# Reshaping a nanobody against a DUF2442 domain

The binder covers a surface made mostly of β-strands, with a loop phenylalanine at one end and a run of acidic residues at the other. This surface belongs to a DUF2442 domain-containing protein from Verrucomicrobiae, and the binder is a nanobody that meets it chiefly through CDR3. All structures and binding effects here are computed, not measured, and may be mistaken.

Target sequence: MSTLIDKPKSASYSEGYVSIVMESGTDHRFPADQNPRLARGTDRQRKNIVISPFGVHWPDLDEDLSIAGIVRGDFGQFQKPNP

Starting nanobody: QVQLVESGGGLVQAGDSLRLSCAASGRTGRIYAMAWFRQAPGKEREFVAAINWYVGETYYADSVRGRFTISKDNAKNTVNLRMNSLKSEDTAIYYCAAVRFYGDGPYDDEDYYFYWGQGTQVTVSS

Computed backbone of the complex, before any changes:
Amino acid sequence: MSTLIDKPKSASYSEGYVSIVMESGTDHRFPADQNPRLARGTDRQRKNIVISPFGVHWPDLDEDLSIAGIVRGDFGQFQKPNP
Amino acid sequence: QVQLVESGGGLVQAGDSLRLSCAASGRTGRIYAMAWFRQAPGKEREFVAAINWYVGETYYADSVRGRFTISKDNAKNTVNLRMNSLKSEDTAIYYCAAVRFYGDGPYDDEDYYFYWGQGTQVTVSS
Repeated sequence: MSTLIDKPKSASYSEGYVSIVMESGTDHRFPADQNPRLARGTDRQRKNIVISPFGVHWPDLDEDLSIAGIVRGDFGQFQKPNP
Repeated sequence: QVQLVESGGGLVQAGDSLRLSCAASGRTGRIYAMAWFRQAPGKEREFVAAINWYVGETYYADSVRGRFTISKDNAKNTVNLRMNSLKSEDTAIYYCAAVRFYGDGPYDDEDYYFYWGQGTQVTVSS
């Protein structure tokens, strides 16, 4: 199946926050510094975001987060930091 | 990043068996699920089989249940697809797919998977 009822339309990073706009118009936001990989990145790296129907991805930081996880409050804050 | 490389495809006769492998490299320690999809000429890509990496639960399309077996080899970061009793309808390019975040699926939806291999051709002649 290629389509969810509500899937991401866009994602961005600005002023310390990741914002995800869903096709429904619902927004999800979280502070980037709660994710260890995002926290250690540069603004340029945090701004390079790729979305998929079920996830948000930062190729420069090698990070993948699930949208379902973000909705439930999991922003990767339970991951161990990697050097 | 994760790179997936499929191998084991080829030309076989109906009734034969074949084993496909998908080797994962890169940052593989966070792979949560891997799957096989296939695409026959002129058709949409369809689900074949999937395995949850952590608990090892497996899922199969109805058309292959009982004939195909998906398994994983943690030591080699490899997922395998053993295909028995092959039919001409199984002719397709077989793609390996993976995802690196937790979730309960849908494992049979190609949109669930973010990382994809380039595919390996399986041709079953009558």

Numbering runs sequentially along each chain and follows no antibody scheme. Substitutions are always in the nanobody, and each design is built from and compared with the incumbent, the best design so far.

## 1. Positions 27, 112 and 114

Arginine 27 to lysine alters a CDR1 salt bridge to target Asp62. In CDR3, tyrosine 112 to phenylalanine changes a ring against target Phe54, and phenylalanine 114 to proline removes one against Val50, Ser52 and His57.

Predicted affinity is much lower, and no reliable binding pose emerges. Proline, which both removes the ring and constrains the backbone, is a plausible cause.

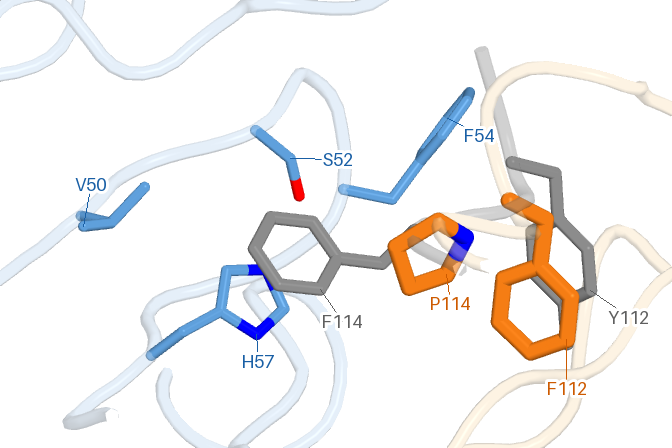
Phenylalanine 114 to proline and tyrosine 112 to phenylalanine near target Val50, Ser52, Phe54 and His57, with old side chains gray, new ones orange and target residues blue. The close-ups each come from a single predicted structure, whose polar contacts are dashed; only those that persist from model to model count as bonds in the text.

## 2. Positions 101, 108 and 111

Phenylalanine 101 to threonine shrinks a CDR3 residue lying across target Phe54, Gly55, His57 and Asp64 through Ser66. Aspartate 108 to tyrosine changes a residue without a steady partner, and aspartate 111 to histidine one beside target Pro53 and Phe54.

The combination is predicted to impair binding severely, leaving the pose uncertain. Threonine probably cannot cover the area that the ring did.

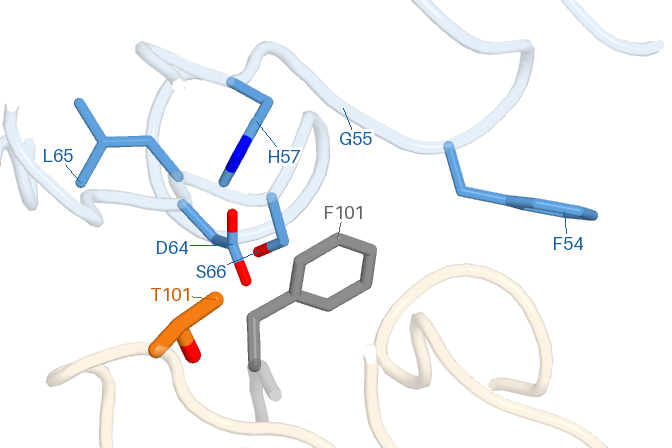
Phenylalanine 101 to threonine near target Phe54, His57 and Asp64.

## 3. Positions 27, 105 and 114

Arginine 27 to lysine recurs opposite target Asp62. It comes with glycine 105 to proline, which has no lasting contact, and phenylalanine 114 to histidine, by target Ser52 and His57.

Predicted affinity drops sharply, with no dependable pose. Histidine may be too polar, or proline may distort CDR3.

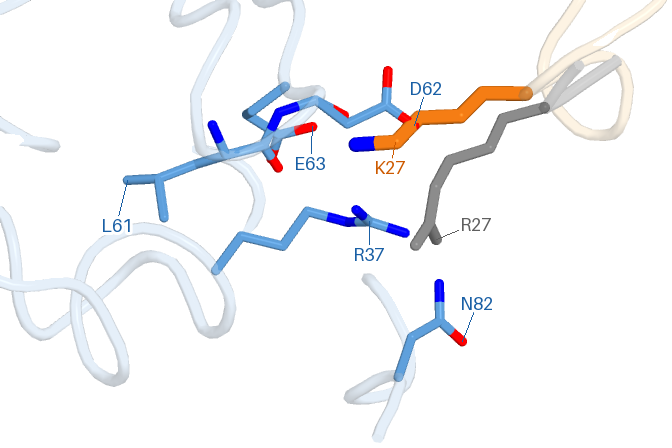
Arginine 27 to lysine, overlaid on the earlier pose near target Arg37 and Asp62.

## 4. Positions 100, 106 and 115

Arginine 100 to histidine gives up salt bridges to target Asp62 and Asp64. Proline 106 to tyrosine adds bulk beside target Phe54, and tyrosine 115 to phenylalanine deletes a hydroxyl from a hydrogen-bonding partner of Asp64.

Predicted affinity is lower, and the pose is unresolved. Weaker polar pairing or crowding at Phe54 could be responsible.

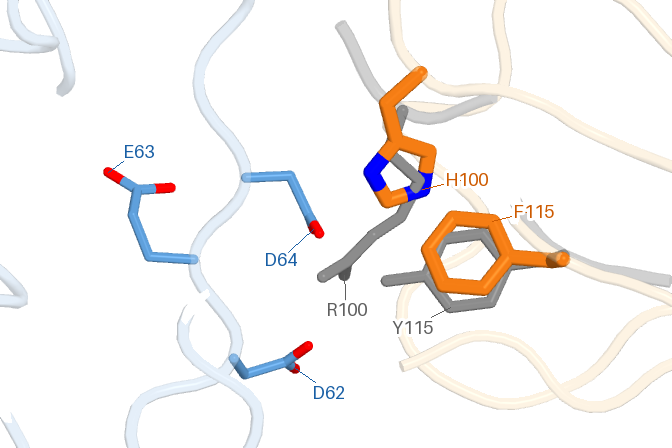
Arginine 100 to histidine and tyrosine 115 to phenylalanine near target Asp62, Glu63 and Asp64.

## 5. Positions 27, 30 and 112

Arginine 27 to asparagine and arginine 30 to histidine remove the CDR1 charges paired with target Asp62 and Glu63. Tyrosine 112 to glutamate replaces a ring touching target Phe54.

These substitutions are predicted to impair binding greatly, and no clear pose forms. Losing positive charge while adding an acid likely suits this acidic surface poorly.

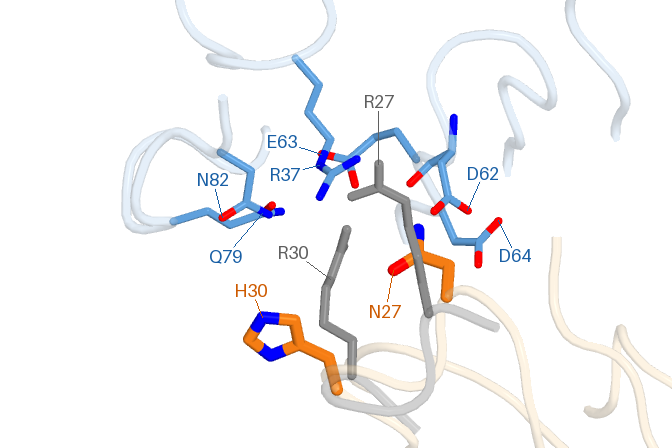
Arginine 30 to histidine and arginine 27 to asparagine, overlaid on the earlier pose near target Arg37, Asp62 and Glu63.

## 6. Positions 32, 56 and 112

Tyrosine 32 to leucine in CDR1 and glycine 56 to aspartate in CDR2 affect residues without steady contacts. Tyrosine 112 to aspartate affects a partner of target Phe54.

The result is a far lower predicted affinity and an uncertain pose. Only position 112 touched the target, which casts suspicion on it, though the others could alter loop shape.

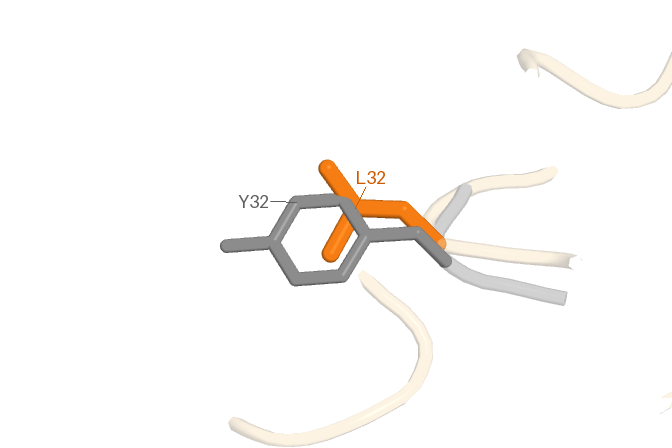
Tyrosine 32 to leucine, overlaid on the earlier pose, with no target residue close enough to draw.

## 7. Positions 101, 114 and 115

Phenylalanine 101 to leucine, phenylalanine 114 to isoleucine and tyrosine 115 to isoleucine exchange rings for branched side chains. The rings cover the target strands around His57 and Asp64.

Predicted affinity is much lower, without a trustworthy pose. Hydrophobicity alone seems insufficient, perhaps because flat rings fit these strands better.

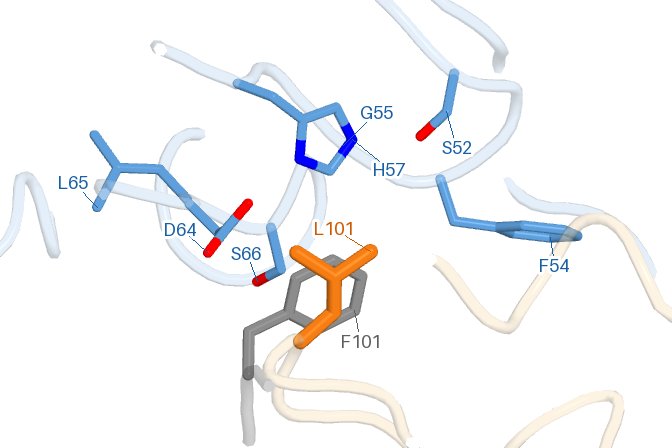
Phenylalanine 101 to leucine near target Phe54, His57 and Asp64.

## 8. Positions 100, 101 and 115

Arginine 100 to glycine removes the salt bridges to target Asp62 and Asp64. Phenylalanine 101 to tyrosine adds a hydroxyl to the ring spanning the strands, and tyrosine 115 to threonine shortens another Asp64 partner.

Predicted affinity is essentially unchanged, so the incumbent stays. In a shifted pose, the Gly100 backbone hydrogen-bonds to target Asp64. Tyr101 bonds to the backbone of target Phe54 and keeps much of the old packing, while Thr115 only grazes target His57. The new bonds may offset the losses, and neither Arg100 nor Tyr115 appears indispensable.

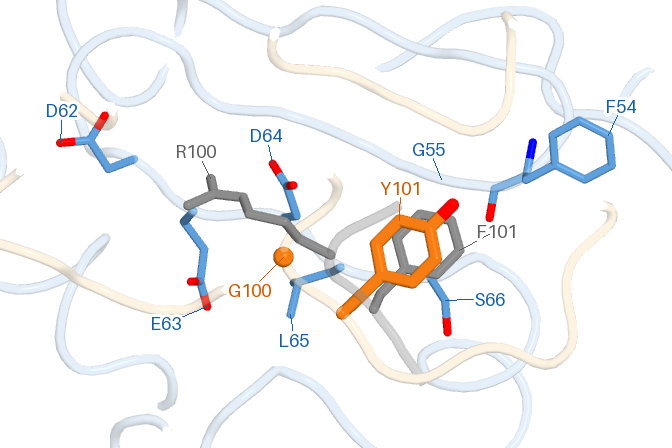
Phenylalanine 101 to tyrosine and arginine 100 to glycine near target Phe54, Asp62 and Asp64.

## 9. Positions 31, 112 and 114

Isoleucine 31 to leucine changes a residue with no regular contact. Tyrosine 112 to serine and phenylalanine 114 to aspartate remove rings from target Phe54 and His57, respectively.

A large fall in predicted affinity follows, and the pose is undefined. Small polar groups probably cannot replace that packing.

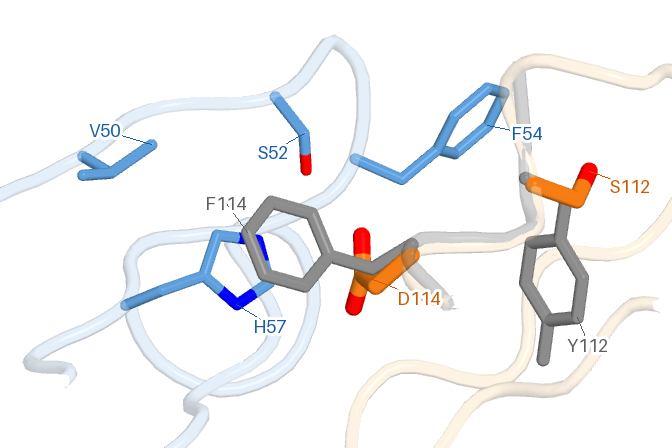
Phenylalanine 114 to aspartate and tyrosine 112 to serine, overlaid on the earlier pose near target Ser52, Phe54 and His57.

## 10. Positions 101, 111 and 114

Phenylalanine 101 to leucine and phenylalanine 114 to glutamate replace both rings flanking target His57. Aspartate 111 to serine trims a neighbor of target Pro53 and Phe54.

This design is predicted to impair binding badly, and no pose is convincing. Lost aromatic packing is again a likely reason.

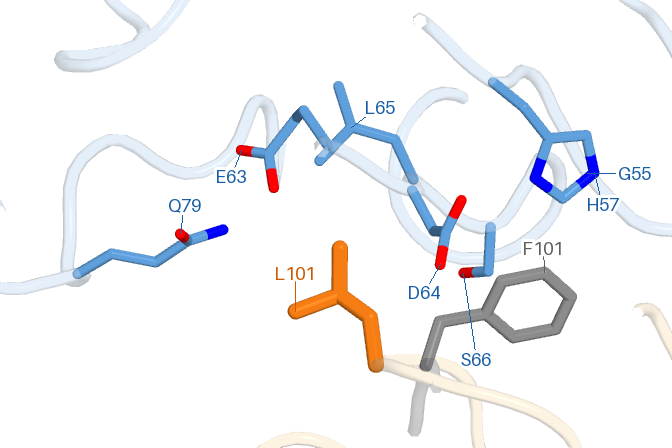
Phenylalanine 101 to leucine, overlaid on the earlier pose near target His57, Asp64 and Ser66.

## 11. Positions 100, 105 and 115

Arginine 100 to lysine keeps the charge facing target Asp62 and Asp64. Glycine 105 to isoleucine enlarges a residue with no steady contact, and tyrosine 115 to serine shrinks an Asp64 partner.

Predicted affinity is far lower, with no settled pose. Design 8 tolerates changes at 100 and 115, so CDR3 may need the flexibility of Gly105.

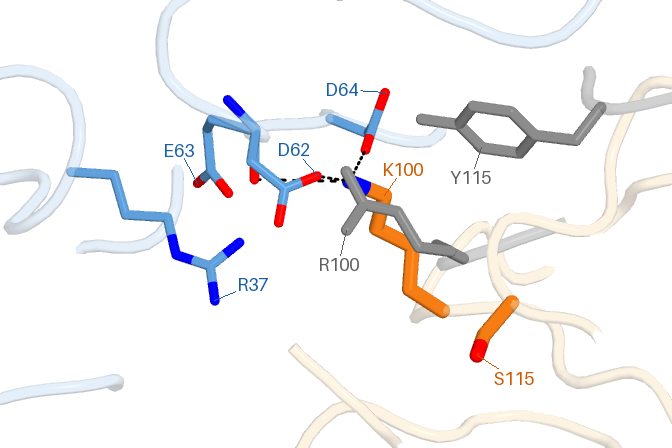
Arginine 100 to lysine and tyrosine 115 to serine near target Asp62 and Asp64.

## 12. Positions 33, 106 and 111

Alanine 33 to asparagine changes a CDR1 residue with no lasting contact. Proline 106 to alanine and aspartate 111 to glutamate alter two neighbors of target Phe54, the second also touching Pro53.

Predicted affinity is higher, and all three substitutions enter the new incumbent. Ala106 and Glu111 keep their predecessors' packing, Glu111 adds a salt bridge to target Lys7, and Asn33 still has no steady partner. Glutamate's extra reach may help, though its contribution is not isolated.

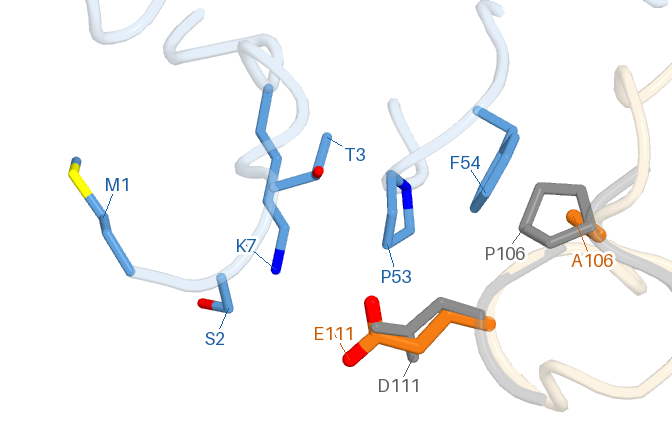
Aspartate 111 to glutamate and proline 106 to alanine near target Lys7, Pro53 and Phe54.

## 13. Positions 27, 100 and 103

Arginine 27 to leucine removes a charge that pairs with target Asp62 but also presses against the like-charged Arg37. Arginine 100 to threonine gives up salt bridges to target Asp62 and Asp64. Glycine 103 to alanine adds a methyl where the loop just brushes target Phe54.

Together they are predicted to improve binding, and all carry forward into the new incumbent. The pose shifts: Leu27 has no steady contact, Thr100 hydrogen-bonds to target Asp64, and Ala103 rests against Phe54. The nanobody's Val2 gains a backbone bond to target Asp62, while its Phe101 leaves Gly55 and His57. Less repulsion from Arg37 and fuller packing around Phe54 may outweigh the lost salt bridges.

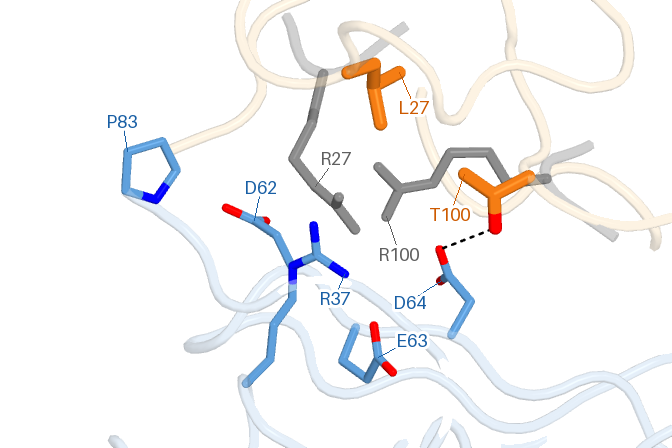
Arginine 27 to leucine and arginine 100 to threonine near target Arg37, Asp62 and Asp64.

## 14. Positions 30, 52 and 114

Arginine 30 to serine removes salt bridges to target Glu63 and Asp64. Asparagine 52 to aspartate changes a CDR2 residue without steady contacts. Phenylalanine 114 to aspartate replaces a ring now touching target Ser52, Gly55 through His57, and Asp64.

Predicted affinity falls steeply, and the pose becomes unreliable. An acid near Asp64 is probably unwelcome, especially with the arginine gone.

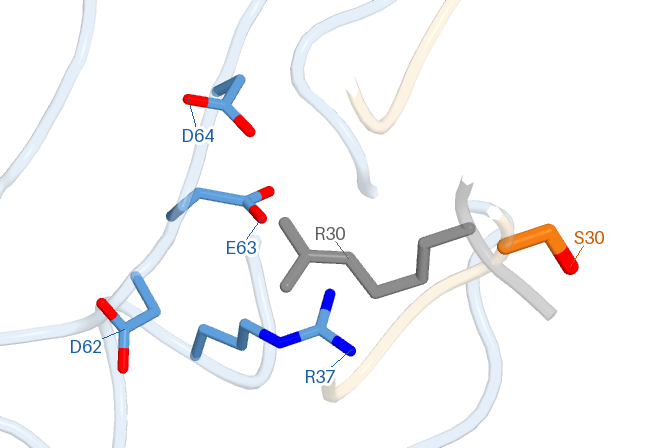
Arginine 30 to serine, overlaid on the earlier pose near target Arg37, Glu63 and Asp64.

## 15. Positions 100, 111 and 114

Threonine 100 to glutamine lengthens a hydrogen-bonding partner of target Asp64. Glutamate 111 to leucine removes the charge beside target Pro53 and Phe54, and phenylalanine 114 to glutamine removes the ring by His57.

The set is predicted to impair binding heavily, with no credible pose. Even an uncharged replacement may fail to supply the packing of Phe114.

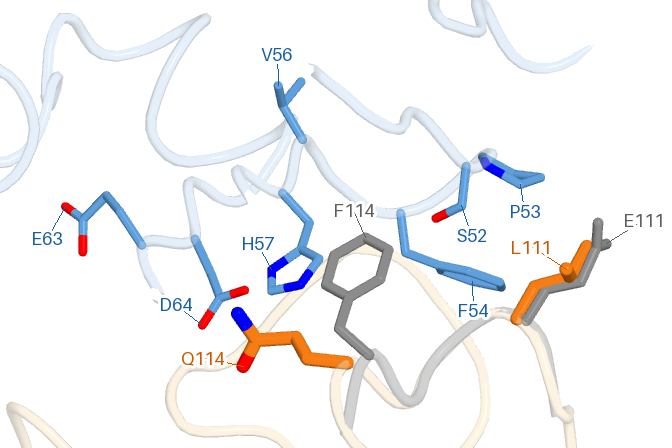
Phenylalanine 114 to glutamine and glutamate 111 to leucine, overlaid on the earlier pose near target Pro53, Phe54 and His57.

## 16. Positions 109, 112 and 115

Aspartate 109 to alanine and tyrosine 112 to glutamate change two residues touching target Phe54. Tyrosine 115 to valine replaces a side chain that lies against target His57 and hydrogen-bonds to Asp62 and Asp64.

Predicted affinity is much lower, and the pose is indeterminate. The likely costs are poorer packing around Phe54 and lost hydrogen bonds.

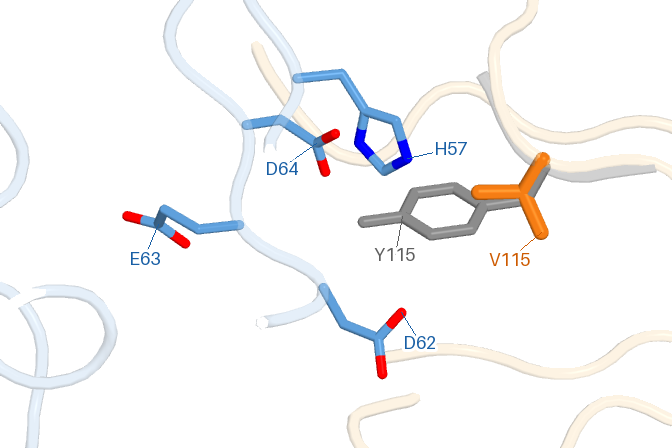
Tyrosine 115 to valine, overlaid on the earlier pose near target His57, Asp62 and Asp64.

## What this target wants

Design 13 is the best overall, with a confidently modelled interface and a predicted affinity far above the start. It carries Leu27, Asn33, Thr100, Ala103, Ala106 and Glu111.

Final nanobody: QVQLVESGGGLVQAGDSLRLSCAASGLTGRIYNMAWFRQAPGKEREFVAAINWYVGETYYADSVRGRFTISKDNAKNTVNLRMNSLKSEDTAIYYCAAVTFYADGAYDDEEYYFYWGQGTQVTVSS

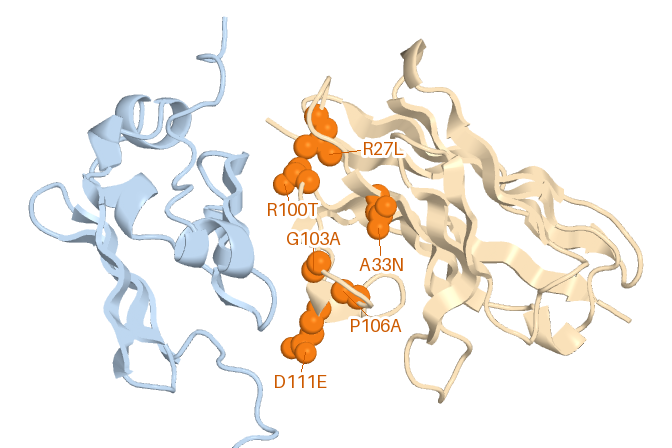
The final complex, with the target pale blue, the nanobody pale orange and the side chains that differ from the start as orange spheres.

The predictions favor surrounding target Phe54 with CDR3: rings at 101 and 112, alanines at 103 and 106, and Asp109 and Glu111 alongside. Glu111 also bonds to target Ser52 through its backbone, although its salt bridge to Lys7 does not persist in the final model. Position 101 accepts phenylalanine or, in one combination, tyrosine.

Across the strands near target His57, the predictions favor the nanobody's Phe114. For the acidic run from Asp62 to Asp64, they favor one arginine, at 30, supported by hydrogen bonds from Thr100, Tyr115 and the Val2 backbone. The arginines at 27 and 100 appear dispensable.

Every design that replaces Phe114, Tyr112, Arg30 or Gly105, or makes position 101 nonaromatic, has much lower predicted affinity. Those substitutions are the ones to avoid, bearing in mind that each is only tested alongside others.